The surface that the binder covers on its target, a DUF1492 domain-containing protein from Bacillales, is built from helices and a short loop. Aromatic and aliphatic side chains make up much of it, accompanied by a glutamate on one helical stretch and lysines on another. The binder is a nanobody (VHH), and residues are numbered sequentially along each chain, not by an antibody convention.

Target sequence: MNWLKGYWELEEEIATSEKKLKQLQGDPSIQILESFIEEKKNTKTELVELVSTFKWLGNVILKLKYIDGMTLENIAAHLGFSASYIYKKHAELMNTMKGEVN

Starting nanobody: QVQLQESGGGLVQAGGSLRLSCAVSGSVSSVRIIDWYRQAPGKQRELVASLIRTGITNYADSVKGRFTITRDNAKNTVYLQMNSLKPEDTAVYYCHAFTVDEDDDDTEYHYWGQGTQVTVSS

In the starting complex, CDR1 reaches the target's T53, L57, G80 and F81, while CDR2 lies against target W56, H78 and L79. CDR3 covers target F54, F81 and Y85 and pairs acidic side chains with K88 and K89, and the framework meets the helix around target E49. The structures, and the effect of every substitution, are computed rather than measured. Each round begins from the parent sequence, the best design up to that point.

## Round 1: D35Y

What D35Y does to predicted binding is weaken it greatly. In the parent sequence, this CDR1 aspartate hydrogen-bonds to target T53. The variant cannot be placed reliably on the target, so its contacts are unknown, but a bulky tyrosine may not fit where a short polar group sat. D35 stays.

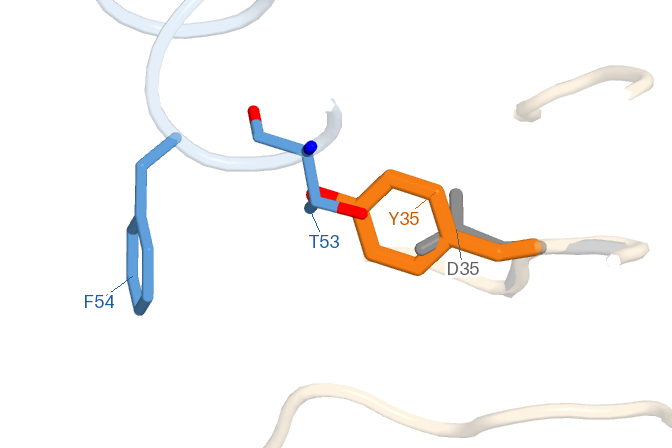
D35Y near target T53 and F54, with the old side chain gray, the new one orange and target residues blue. Here and below, any dashes link polar atoms that lie close in one sampled model; some don't hold up in repeat predictions, and the text doesn't count them.

## Round 2: F98E

The F98E variant is expected to bind far more weakly than the parent sequence. Binder F98, in CDR3, rests among the rings of target F54, F81 and Y85. The variant has no dependable binding geometry, plausibly because glutamate gives up aromatic packing and brings a charge that is costly to bury. F98 is retained.

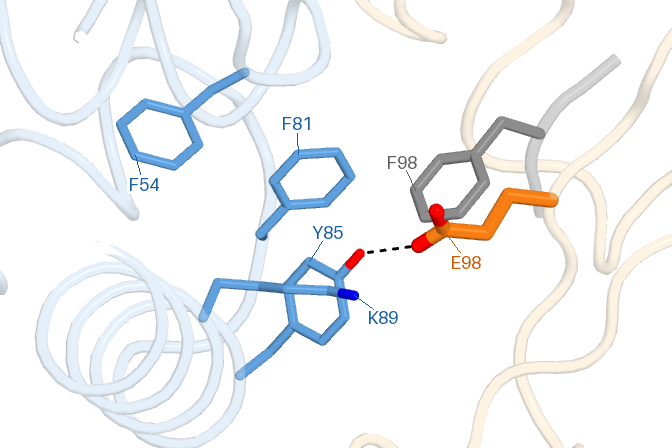
F98E with target F54, F81, Y85 and K89.

## Round 3: E108V

The E108V form of the binder is predicted to grip the target much less tightly. E108 in CDR3 lies against target Y85, hydrogen-bonds to it and forms a salt bridge with target K89. Valine can make neither polar interaction, a likely reason for the loss, although the variant's placement is uncertain. The substitution is dropped.

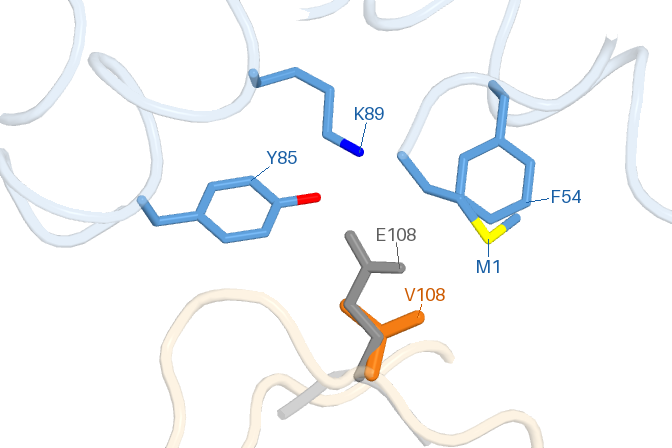
E108V laid onto the parent's pose, with target F54, Y85 and K89.

## Round 4: E108L

What E108L does to modelled binding is weaken it. Leucine is longer than valine, but it too cannot replace the glutamate's bonds to target Y85 and K89, and again no trustworthy complex emerges. Taken together, the two substitutions suggest that hydrophobic bulk is not enough here. E108 remains.

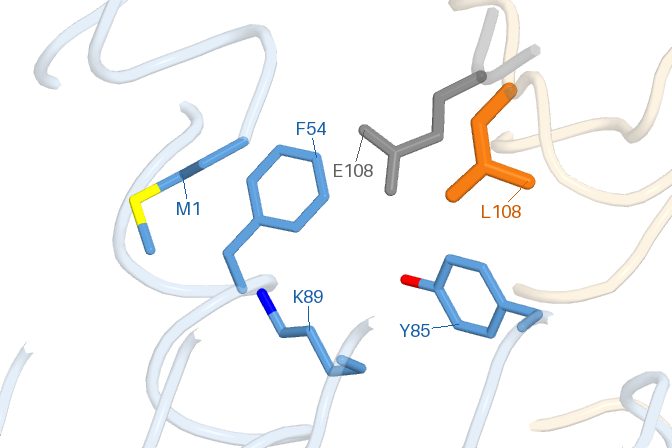
E108L with target F54, Y85 and K89.

## Round 5: R32H+V100L

The R32H+V100L variant is expected to bind on par with the parent sequence. In CDR1, histidine keeps the arginine's contact with target F81 but loses its hydrogen bond to the G80 backbone. In CDR3, leucine covers target F81 and Y85 as valine does. Elsewhere, binder D105 loses its salt bridge to target K88, and binder D61 comes near the like-charged target E49. The contacts do not show what offsets these apparent costs. Neither substitution is kept.

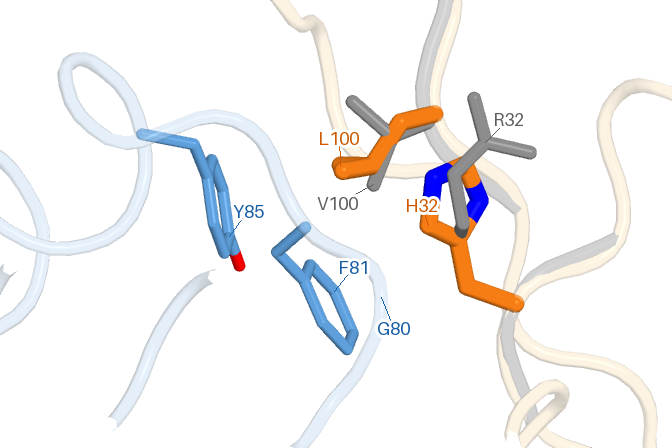
R32H+V100L with target G80, F81 and Y85, the old binder laid onto the new pose.

## Round 6: I52P

The I52P form is computed to hold the target far less tightly. I52 in CDR2 makes nonpolar contact with target W56 and L79. Proline has less reach, lacks a backbone NH and restricts the chain, so it may both remove packing and distort CDR2. There is no reliable structure to confirm this, and the parent sequence stands.

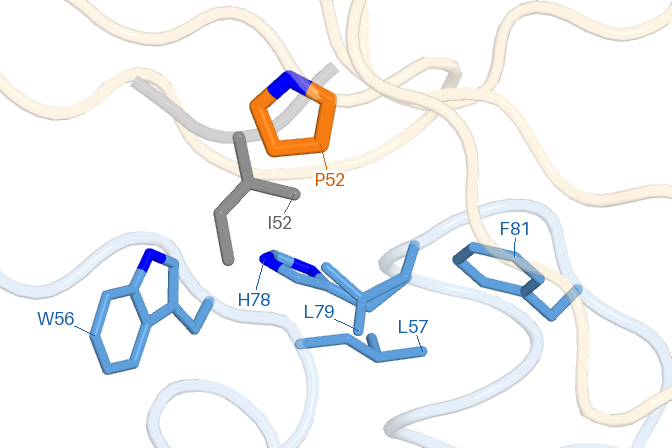
I52P with target W56, L57, H78, L79 and F81.

## Round 7: R32N+I56V

What R32N+I56V does to predicted binding is strengthen it. Asparagine preserves the hydrogen bond to the target's G80 backbone and the contact with F81, using a shorter, neutral side chain. In CDR2, isoleucine lay against target W56 and H78, whereas the smaller valine meets L79. Framework W112 also gains contact with target E49. Neither substitution can be credited alone, and both enter the parent sequence.

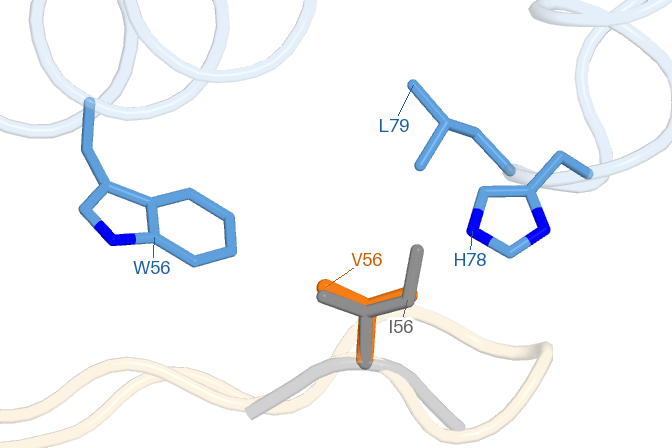
I56V with target W56, H78 and L79.

## Round 8: I52P

The I52P variant of the new parent sequence is expected to show far weaker binding. Binder I52 now leans on target L79 alone, yet proline again leaves the complex poorly defined. The same result in both backgrounds suggests a need for side-chain reach, backbone freedom or both. Proline is set aside.

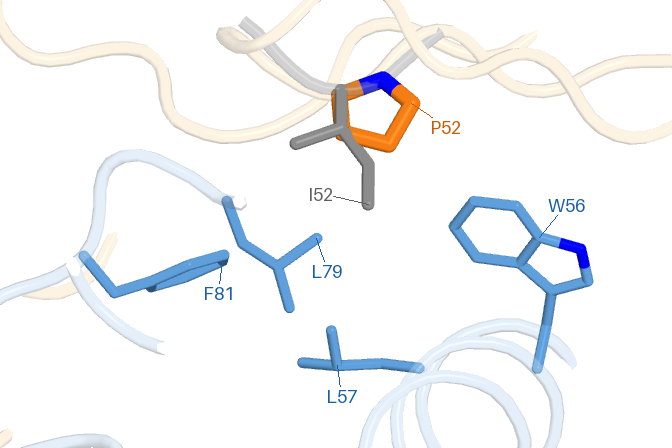
I52P laid onto the parent's pose, with target W56, L57, L79 and F81.

## Round 9: I52F

The I52F form is predicted to grip the target more tightly. Where isoleucine reached only target L79, phenylalanine spans L57, V60, L79 and F81. The binder shifts, bringing its H96 and F98 against target W56, while its D35 loses the hydrogen bond to target T53 and its Y37 lets go of target E49. Fuller coverage of the hydrophobic patch apparently outweighs those losses. I52F is carried forward.

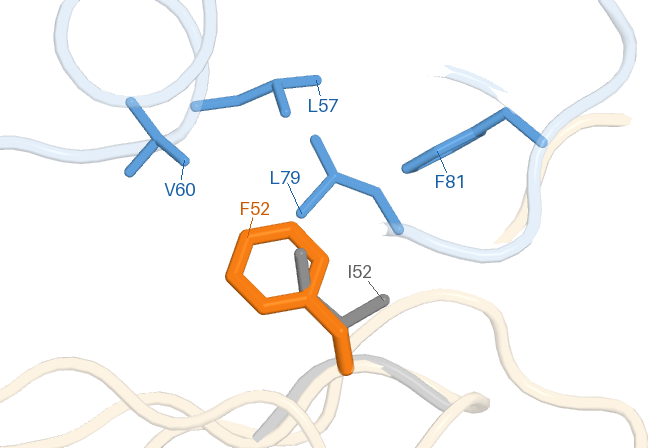
I52F with target L57, V60, L79 and F81, the old binder laid onto the new pose.

## Round 10: E102D

What E102D does to computed binding is leave it about as it is. This CDR3 glutamate only grazes target S82, and aspartate does the same. Shortening such a lightly engaged side chain while keeping its charge probably disturbs little. The parent sequence keeps E102.

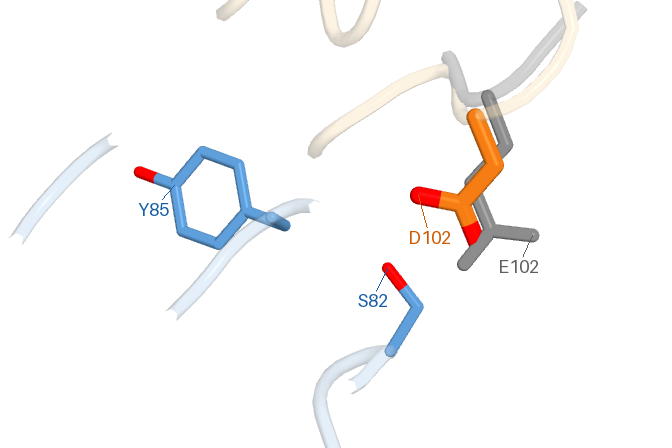
E102D with target S82 and Y85.

## Round 11: Y59K

The Y59K variant is expected to bind about as well as the parent sequence. Y59 in CDR2 just brushes target F54, and lysine finds no lasting partner. Even an exchange of ring for charge seems to be tolerated at the margin of the interface. It is not adopted.

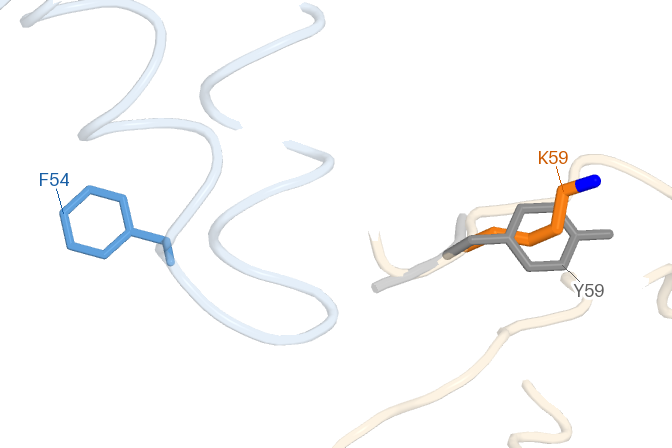
Y59K with target F54.

## Round 12: F52M+H96Q

The F52M+H96Q form is modelled as gripping the target much less tightly. Methionine retains target L79 but gives up the ring's contacts with L57, V60 and F81. In CDR3, H96 rested on target W56, whereas glutamine makes no persistent contact. Both substitutions remove packing, so their shares in the loss cannot be separated. Both are discarded.

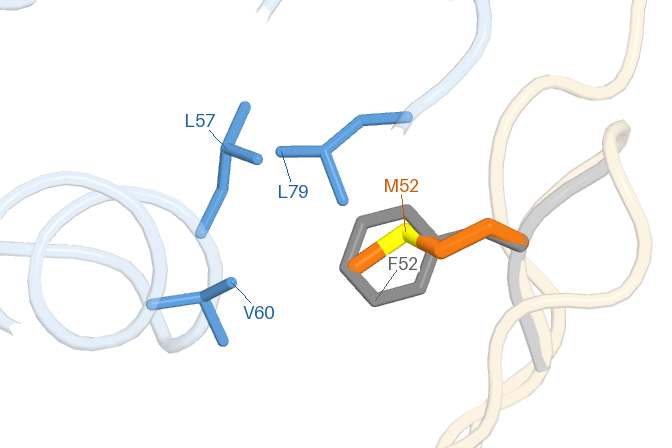
F52M with target L57, V60 and L79, the old binder laid onto the new pose.

## Round 13: T54R+V56T

What T54R+V56T does to predicted binding is weaken it sharply. In the parent sequence, both CDR2 residues lie against target H78 and L79, and T54 hydrogen-bonds to the H78 backbone. Both replacements touch and hydrogen-bond to H78, arginine through its own backbone, but neither holds L79. The binder moves, and its F52 loses target V60. Poorer nonpolar coverage is a plausible cause, though neither substitution is isolated. The pair is dropped.

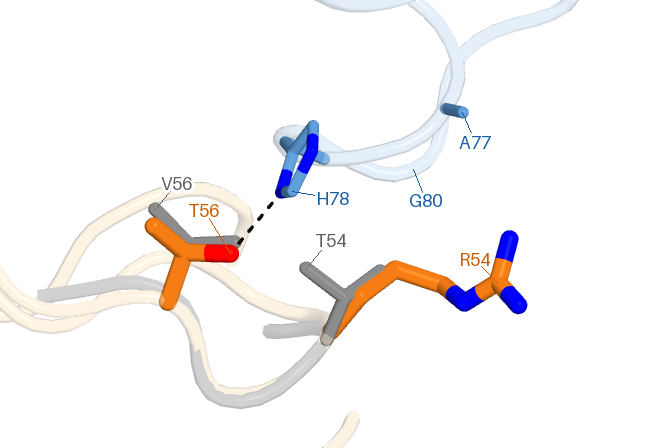
T54R+V56T with target A77, H78 and G80, the old binder laid onto the new pose.

## Round 14: R53N

The R53N variant is expected to show weaker binding than the parent sequence. Arginine and asparagine at this CDR2 position both merely skim target L79 and G80, so their own contacts do not explain the difference. The neighbouring binder F52 loses target V60, which hints at an indirect effect on how the loop sits. R53 stays.

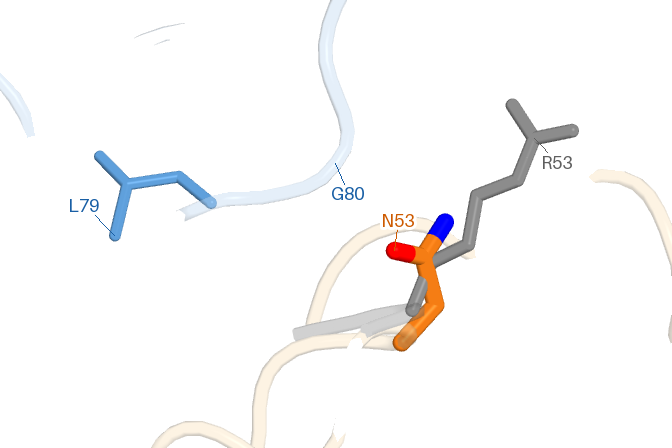
R53N with target L79 and G80.

## Round 15: S50L

The S50L form is predicted to hold the target less tightly. S50 in CDR2 has no stable target contact in this parent sequence, and leucine gains only a glancing one with target W56. The larger side chain may crowd its surroundings, but the contacts leave the cause open. Serine is retained.

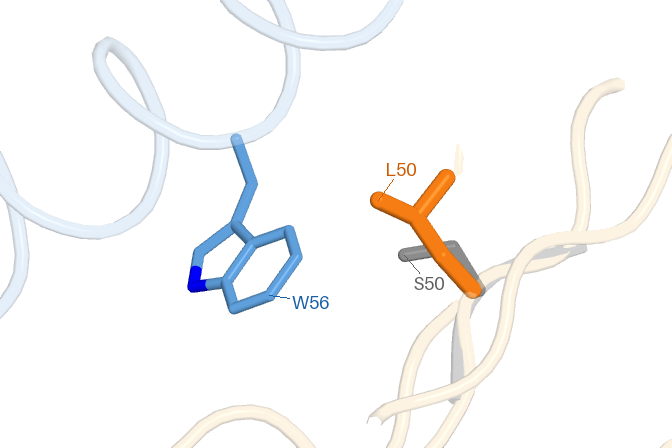
S50L with target W56, the old binder laid onto the new pose.

## Round 16: N58L+V100T

What N58L+V100T does to modelled binding is weaken it. N58 in CDR2 hardly reaches target V60, while leucine settles against both V60 and W56. Threonine keeps the valine's contacts with target F81 and Y85 but brings a hydroxyl to those rings. Meanwhile, binder F52, H96 and D106 lose their packing against target V60, W56 and Y85, respectively. These losses may outweigh the local gain, and either substitution could be responsible. Neither is kept.

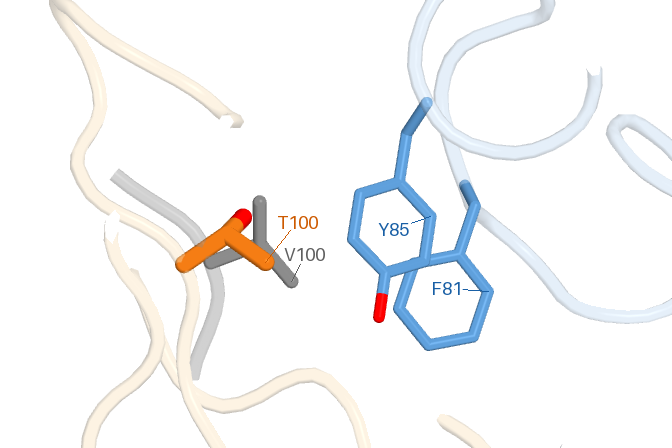
V100T with target F81 and Y85, the old binder laid onto the new pose.

## Round 17: T54I

The T54I variant is expected to bind far more weakly than the parent sequence. Isoleucine touches target L79 and G80 but loses the threonine's packing on H78 and its hydrogen bond to that residue's backbone. Binder F52 also parts from target L57 and V60, and framework L47 from target W56. The small, hydroxyl-bearing threonine appears to help seat CDR2, and it remains.

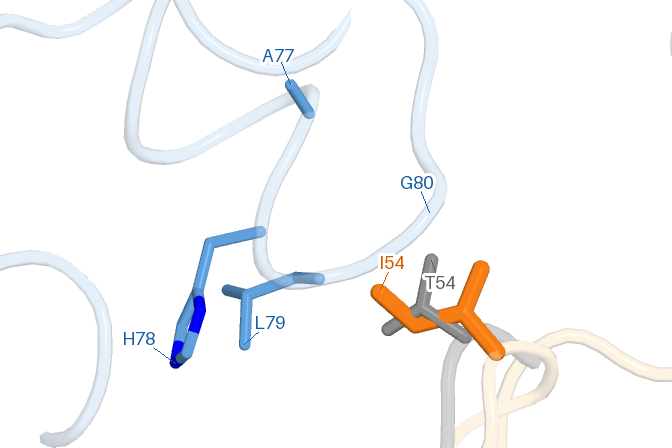
T54I with target A77, H78, L79 and G80.

## Round 18: I33M

The I33M form is predicted to grip the target more tightly. I33 in CDR1 presses on target W56, L57 and F81, whereas methionine only grazes T53 and W56, so the benefit is probably indirect. As the binder shifts, its Y37 and S50 gain hydrogen bonds to target T53 and W56, respectively, and its R45 forms a salt bridge with target E49. These bonds seem to more than repay the departure of binder H96 and F98 from target W56. I33M is carried forward.

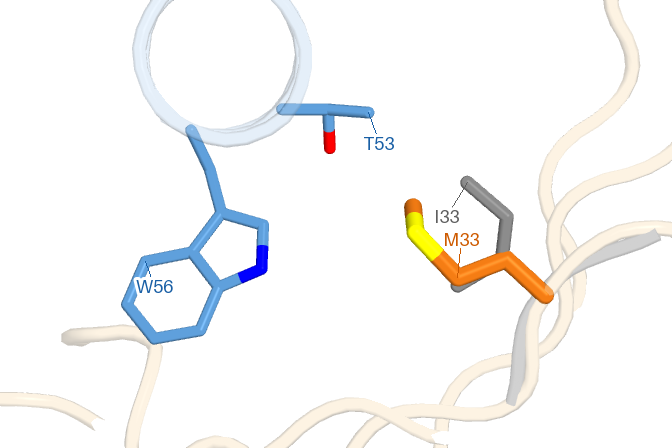
I33M with target T53 and W56, the old binder laid onto the new pose.

## The resulting design

The best design overall carries R32N+I33M+I52F+I56V. It is predicted to bind far more strongly than the starting nanobody, and its interface is modelled with confidence.

Final sequence: QVQLQESGGGLVQAGGSLRLSCAVSGSVSSVNMIDWYRQAPGKQRELVASLFRTGVTNYADSVKGRFTITRDNAKNTVYLQMNSLKPEDTAVYYCHAFTVDEDDDDTEYHYWGQGTQVTVSS

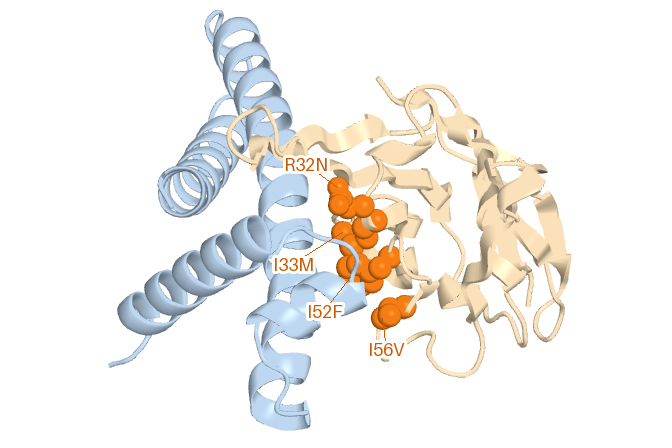
The whole final complex, with the target pale blue, the binder pale orange and the side chains that differ from the start as orange spheres.

## What the target asks of a binder

The predictions favor aromatic side chains over the target's hydrophobic surface: binder F52 against target L57, V60, L79 and F81, and binder F98 against target F81 and Y85. In CDR2 they favor threonine at 54, bonded to the target's H78 backbone, and are consistent with a small aliphatic residue at 56. In CDR3 they favor glutamate at 108 for target Y85 and K89, with binder D105 and D106 pairing with target K88.

In CDR1, asparagine at 32 suffices to reach the target's G80 backbone. Methionine is preferred to isoleucine at 33, apparently for a pose in which binder Y37, R45 and S50 make polar contacts. Binder positions 59 and 102 tolerate the substitutions tried.

The predictions disfavor proline at binder position 52, glutamate at 98, aliphatic residues at 108, asparagine at 53 and added bulk at 35, 50 or 54. Several variants with weaker predicted binding draw binder F52 away from target V60, so any substitution nearby is best judged also by whether that ring stays seated.